The starting design was a 65-residue minibinder that laid its second and third helices against YbfQ, an inactive transposase from Escherichia coli.

Starting design: LKEYKKKFKEAKEGGDFREARGTFKKFLEKFLAMEEPSEEDQELLREVLQDFLEFVAEYLNERDR

Target: MELKKLMEHISITPDYRQAWKVVHKLSDILLLTICAVISGAEGWEDIEDFGETHLDFLKQYGDFENGIPVHDTIARVVSQGKIT

Backbone model:
Amino acid sequence: MELKKLMEHISITPDYRQAWKVVHKLSDILLLTICAVISGAEGWEDIEDFGETHLDFLKQYGDFENGIPVHDTIARVVSQGKIT
Amino acid sequence: LKEYKKKFKEAKEGGDFREARGTFKKFLEKFLAMEEPSEEDQELLREVLQDFLEFVAEYLNERDR
Repeated sequence: MELKKLMEHISITPDYRQAWKVVHKLSDILLLTICAVISGAEGWEDIEDFGETHLDFLKQYGDFENGIPVHDTIARVVSQGKIT
Repeated sequence: LKEYKKKFKEAKEGGDFREARGTFKKFLEKFLAMEEPSEEDQELLREVLQDFLEFVAEYLNERDR
């Protein structure tokens, strides 16, 4: 599976967002964002909708047991995240 | 890989979101098709991936409130 390979290469700096004990990891949110945008998403809400529509697929590669983050969370995390 | 990185960077610099997305997708497809990407290829992926995500955030934030 190509996506397993992608996840092996998404190595990121520790998440320094607020008092973190988060429902979703930065790498998981980045996975969602990449997949959604390459599939045609053009808005933060589109990315959330993609995640909800493809939840079972995403669960194979990331921890989405608590569902998909809301679009405001996605936007903040992607805007502040860094890949090293 | 370098051909698609170059095309992606040109699209990003020109502000063409859909072209940048298309060239990024091609870059990613080529990388993922490699059985044993070199260390150089892996560095290219991280560079392009970081640039892509920054551009996505900038573009979508400008269109969104």

All structures and binding outcomes described here are computed predictions, and none was measured experimentally.

Binder residues Phe17, Phe24, Leu49, Phe52, Leu53 and Val56 covered a hydrophobic patch formed by the target's Leu30, Ile34, Val37 and Ile38. To one side, binder Arg18, Arg21 and Arg63 made salt bridges with target Glu42, and the end of the third helix rested on target Trp44. To the other, binder Leu32 and Leu45 met the target's first helix.

Round 1 tried Val48→Ala, at a third-helix position with no lasting target contact. Predicted binding was weaker. Alanine made no contact either, while binder Phe24 lost target Ile34 and Ile38, and binder Leu28 lost target Leu6. The valine may support the second helix from within the binder.

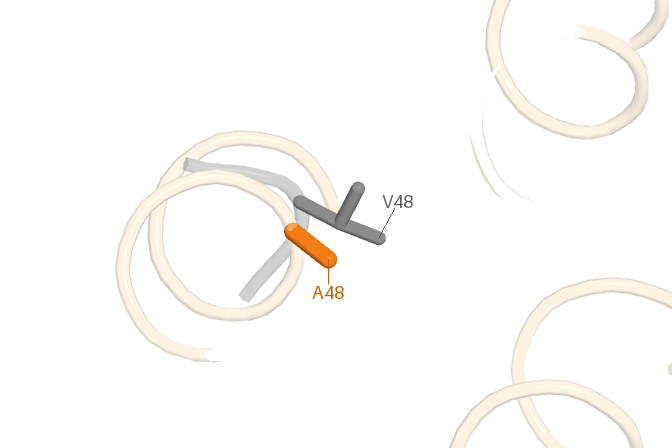
Val48→Ala, with the old side chain gray and the new one orange; target residues, blue in close-ups, are too distant to appear here. The close-ups each come from a single predicted structure, whose polar contacts are dashed; the discussion ignores those that don't recur across predictions.

Round 2 combined Arg18→Lys + Lys25→Gly + Phe31→Gln + Leu60→Met, whose original residues touched the target at Glu42, Ile38, His9 and Glu42 through Trp44, respectively. Predicted binding was about the same. Lys18 kept the salt bridge and Met60 added target Ile47, but Gly25 only grazed Ile38 and Gln31 left His9. Gains and losses may have cancelled.

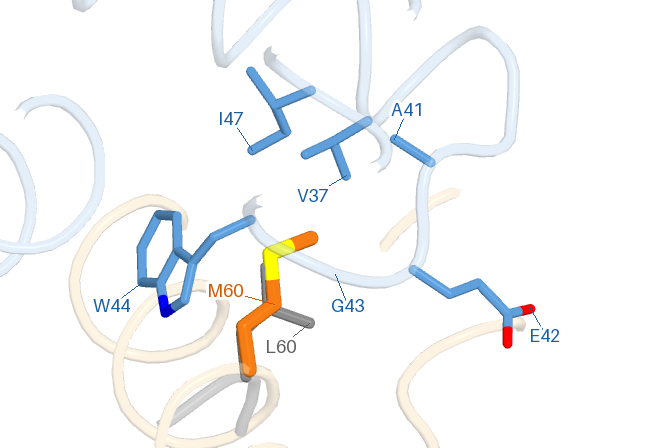
Leu60→Met beside target Glu42, Gly43, Trp44 and Ile47.

In round 3, Leu32→Glu replaced a second-helix residue lying against target Glu2, Lys5 and Leu6. The mutation was computed to be neutral. Glutamate hydrogen-bonded to the backbone of Lys5 and Leu6, perhaps offsetting the departure of binder Phe31 and Gln42 from target His9.

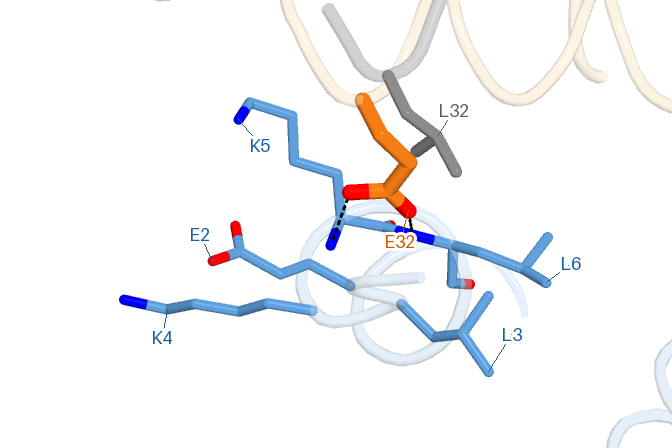
Leu32→Glu with target residues Glu2 through Leu6.

Round 4 changed the same leucine at the target's N-terminus with Leu32→Gln. Predicted binding again held level. Glutamine found no stable partner, which suggests that packing at this edge contributed little.

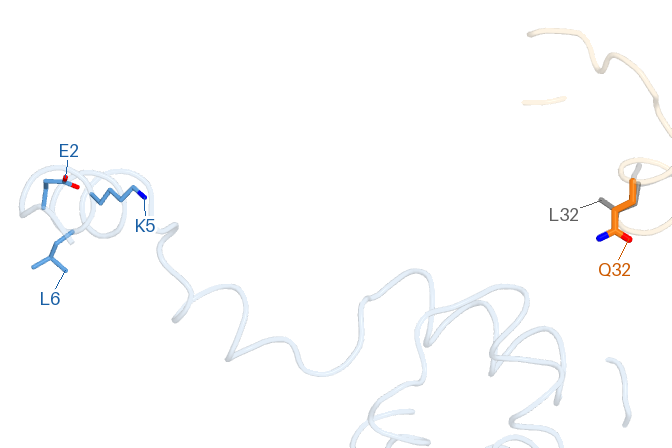
Leu32→Gln with target Glu2, Lys5 and Leu6.

Round 5 made Arg46→Ser in the third helix, where arginine leaned on target Ile83. The variant was expected to bind about as well as the start. Serine hydrogen-bonded to target His9 and binder Gln50 settled against Ile83, possibly compensating for the arginine.

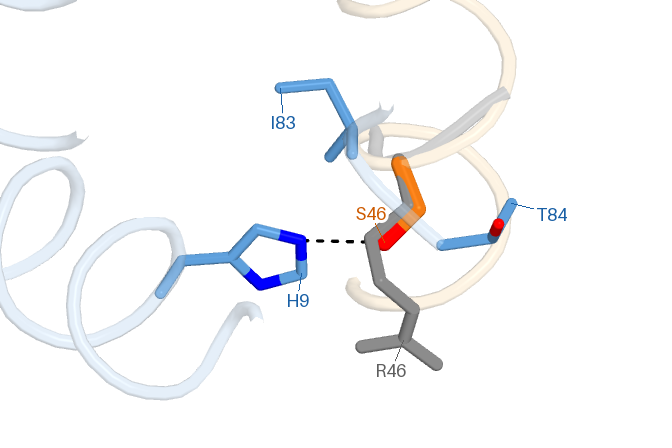
Arg46→Ser with target His9, Ile83 and Thr84.

Round 6 introduced Arg18→Tyr + Arg21→Thr + Asn61→Asp + Arg63→Lys. The arginines had paired with target Glu42, and Asn61 had hydrogen-bonded to target Trp44 and Ser79. Together, the mutations left predicted binding essentially unchanged. Thr21 touched only target Val37, and Asp61 kept only the Trp44 bond. Tyr18 and Lys63 still engaged Glu42, which may have been enough.

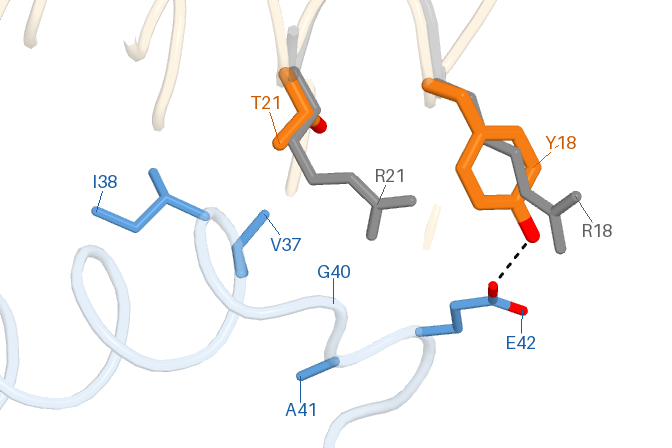
Arg21→Thr and Arg18→Tyr near target Val37, Ile38 and Glu42.

In round 7, Gln50→Leu removed a third-helix amide that hydrogen-bonded to the backbone of target Ile83. The computed effect was negligible. Leucine lay against Ile83 instead, apparently an even trade of polar for nonpolar contact.

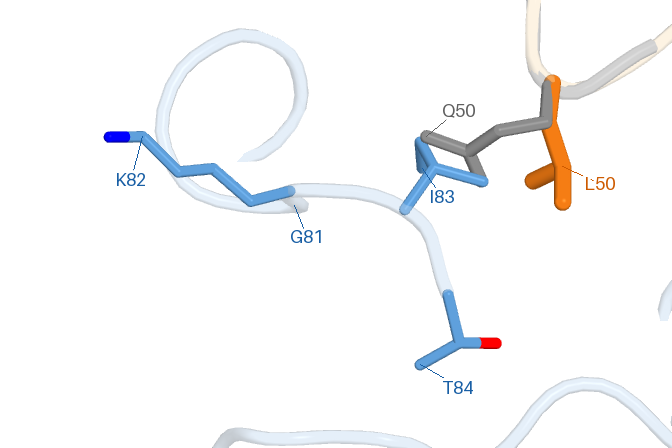
Gln50→Leu beside target Gly81 through Thr84.

Round 8 tested Leu49→Arg, where leucine sat against target Ile34 and Ile83. This was predicted to weaken binding, so the start remained the working design. Arginine retained only Ile34, the binder shifted on the target, and its Arg18 lost the salt bridge to target Glu42. A charge was probably hard to accommodate on this hydrophobic patch.

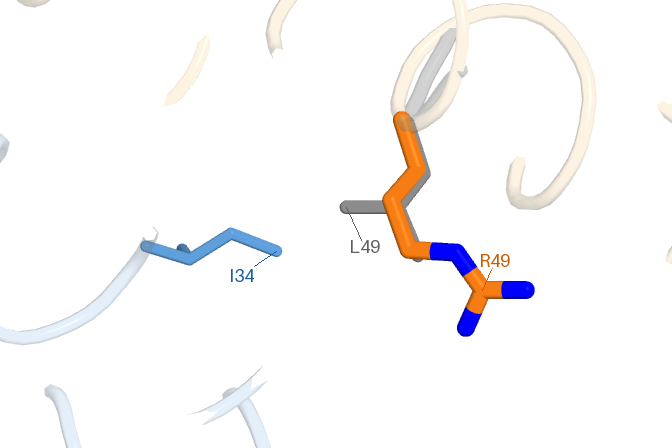
Leu49→Arg near target Ile34, with the old binder overlaid on the new pose.

Round 9 brought Leu45→Phe + Arg46→His + Leu60→Met + Asp64→Asn. On the target, the old residues touched His9, Ile83, Glu42 through Trp44, and Trp44, respectively. Predicted binding was stronger, and this became the working design. Phe45 spanned target Leu6, His9 and Ile10, His46 moved to target Ile12, Met60 added target Ile47, and Asn64 stayed on Trp44. Broader hydrophobic coverage is a plausible cause, but no mutation can be credited alone, and Met60 had also appeared in the neutral round 2.

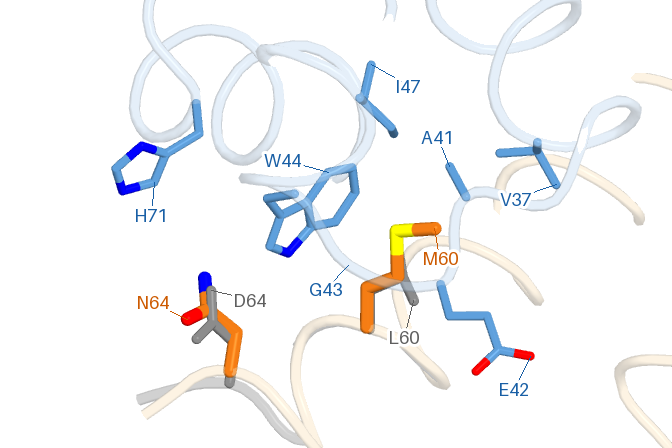
Leu60→Met and Asp64→Asn around target Glu42, Trp44 and Ile47.

Round 10 applied Val56→Met to the new working design, in which valine touched target Val37 and Trp44. Predicted binding hardly moved. Methionine also reached target Thr33, but binder Leu53 and Ala57 lost target Leu30 and Ser79, so the extra length may merely have redistributed the packing.

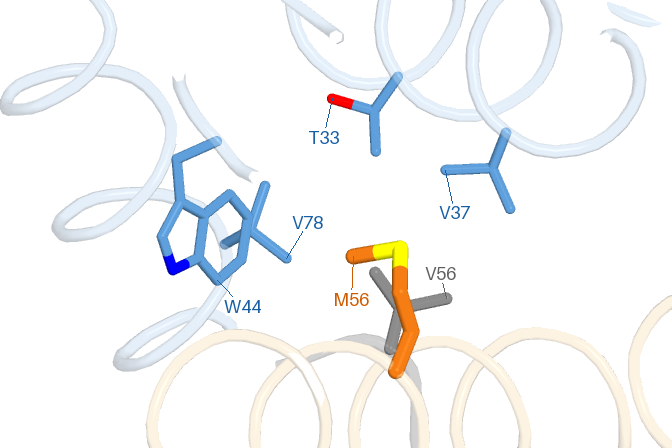
Val56→Met among target Thr33, Val37, Trp44 and Val78.

Round 11 repeated Gln50→Leu, with the glutamine now resting on target Ile83 and Thr84 and hydrogen-bonding to the latter's backbone and side chain. This time the mutation was computed to be unfavorable. Leucine only brushed target Gly81 and Lys82, and binder Leu49 and Leu53 lost Ile83. Glutamine seems to have mattered more for holding the target's tail here than in the starting design.

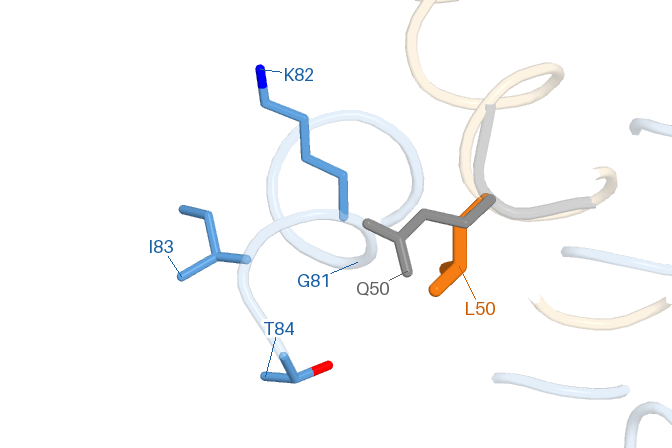
Gln50→Leu with target Gly81, Lys82, Ile83 and Thr84.

In round 12, Asn61→Trp replaced the hydrogen-bond partner of target Trp44 and Ser79, late in the third helix. The result was expected to be a weaker binder. Tryptophan touched target Trp44 and Ala75 and kept the Ser79 bond, and binder Arg65 gained a salt bridge to target Glu45. The added bulk, or this position's lost hydrogen bond to Trp44, may have outweighed the gains.

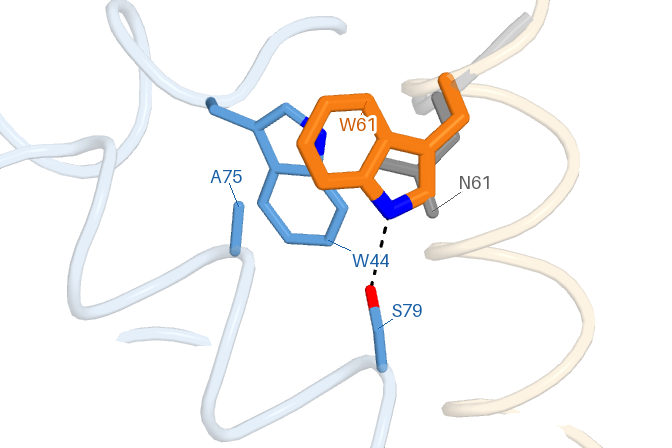
Asn61→Trp with target Trp44, Ala75 and Ser79.

Round 13 tried Leu49→Met at the position touching target Ile34 and Ile83. Predicted binding was slightly weaker. Methionine kept Ile34 but exchanged Ile83 for target Ile10. Both replacements of this leucine lost Ile83, and staying nonpolar probably made this one less costly than arginine.

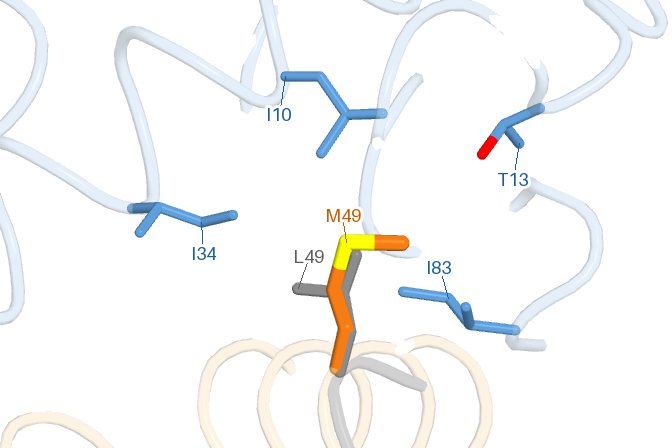
Leu49→Met among target Ile10, Thr13, Ile34 and Ile83.

Round 14 made Arg21→Tyr in the second helix. The arginine lay along target Val37, Ile38 and Gly40, hydrogen-bonded to the nearby backbone and paired with target Glu42. The change was predicted to weaken binding. Tyrosine kept only Val37, while binder Arg18 lost its salt bridge and binder Phe24 lost Ile38, suggesting that the rigid ring disturbed its neighbors.

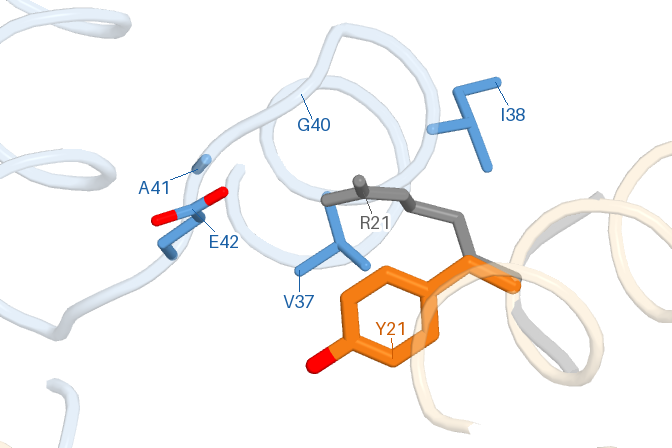
Arg21→Tyr facing target Val37, Ile38 and Gly40 through Glu42.

In round 15, Arg18→His altered another salt-bridge partner of target Glu42. It was computed to make little difference. Histidine scarcely reached the glutamate, but binder Tyr59 gained a hydrogen bond to it, so this bridge appeared dispensable.

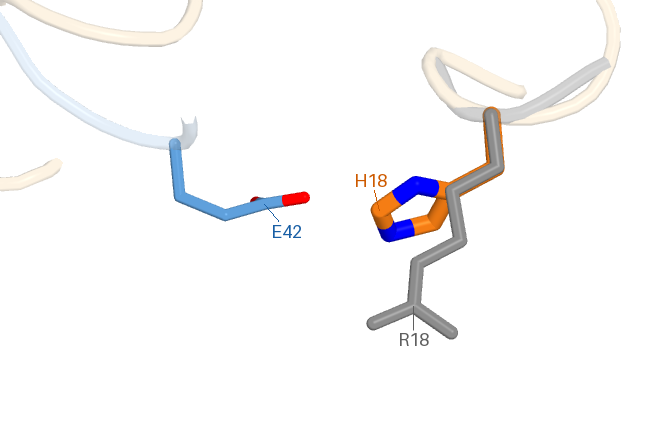
Arg18→His next to target Glu42.

Round 16 tested Arg21→Ser, again replacing the arginine that stretched from target Val37 to Glu42. Predicted binding was slightly stronger, and the mutation joined the working design. Serine only skimmed Val37 and Ile38, while binder Phe17 gained contact with Glu42. The contacts do not readily explain the gain, though a small residue may avoid the disturbance seen with tyrosine, consistent with the tolerated threonine of round 6.

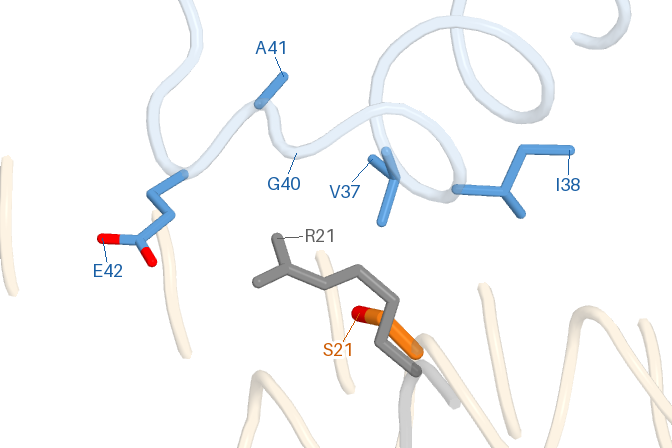
Arg21→Ser facing target Val37, Ile38 and Gly40 through Glu42.

Round 17 reversed a charge with Glu35→Lys, in a binder loop at the fringe of target Lys5. Predicted binding stayed much the same, and the mutation was not kept. Lysine was just as peripheral, probably too exposed for its charge to matter.

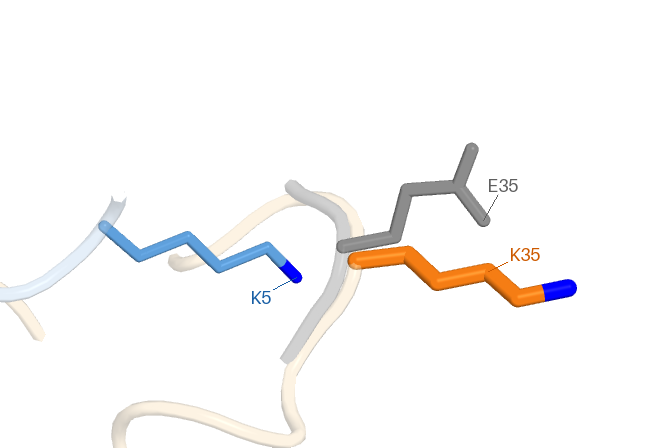
Glu35→Lys near target Lys5.

In round 18, His46→Arg restored the starting residue where histidine had been touching target Ile12. The reversal was computed to be favorable and was kept. Arginine returned to target Ile83, and binder Gln50 regained its hydrogen bond to that residue's backbone. The long side chain may help seat the target's tail in this setting, although serine had served equally well in the starting design.

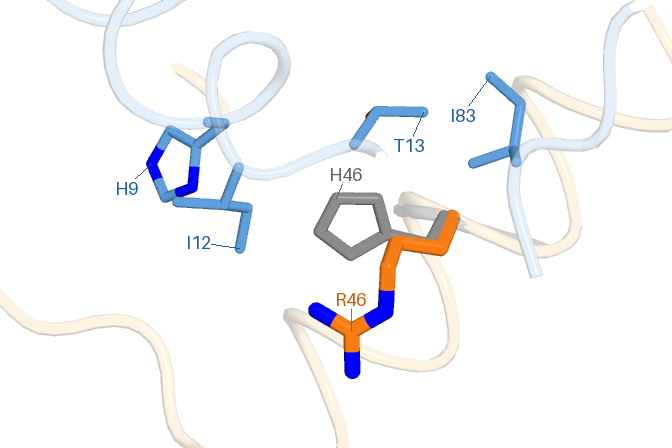
His46→Arg with target His9, Ile12, Thr13 and Ile83.

The best design overall was: LKEYKKKFKEAKEGGDFREASGTFKKFLEKFLAMEEPSEEDQELFREVLQDFLEFVAEYMNERNR

It differed from the start by Arg21→Ser + Leu45→Phe + Leu60→Met + Asp64→Asn. Its interface was modelled with confidence, and it was expected to be a far stronger binder.

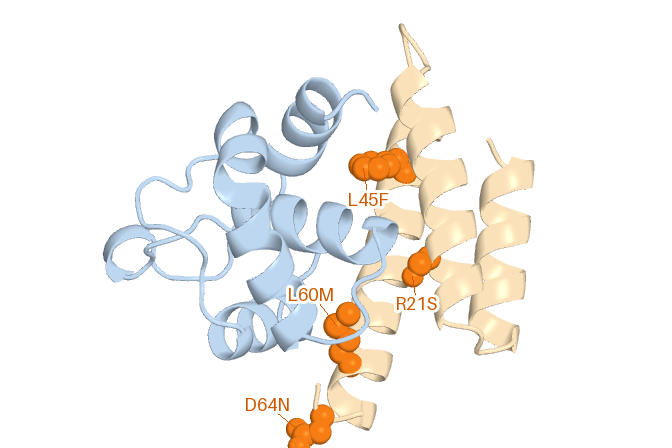
The final complex, with the target pale blue, the binder pale orange and the side chains that differ from the start as orange spheres.

Against this target, the predictions favor a nonpolar center, with binder Phe17, Phe24, Leu49, Phe52, Leu53 and Val56 covering the target helix from Leu30 to Ile38. At its flanks, they favor an aromatic residue at binder position 45 against target Leu6, His9 and Ile10, and methionine at 60 reaching target Ile47, though these were supported only as part of a group. They also favor binder Arg46 and Gln50 holding the target's tail at Ile83, a compact hydrogen-bonding residue at 61 for target Trp44 and Ser79, and, slightly, a small residue at 21. Binder positions 18, 32 and 35 tolerated the changes tried. The predictions argue against a charge at 49, bulky aromatics at 21 or 61, shrinking Val48, and leucine at 50 once the glutamine there bonds to target Thr84.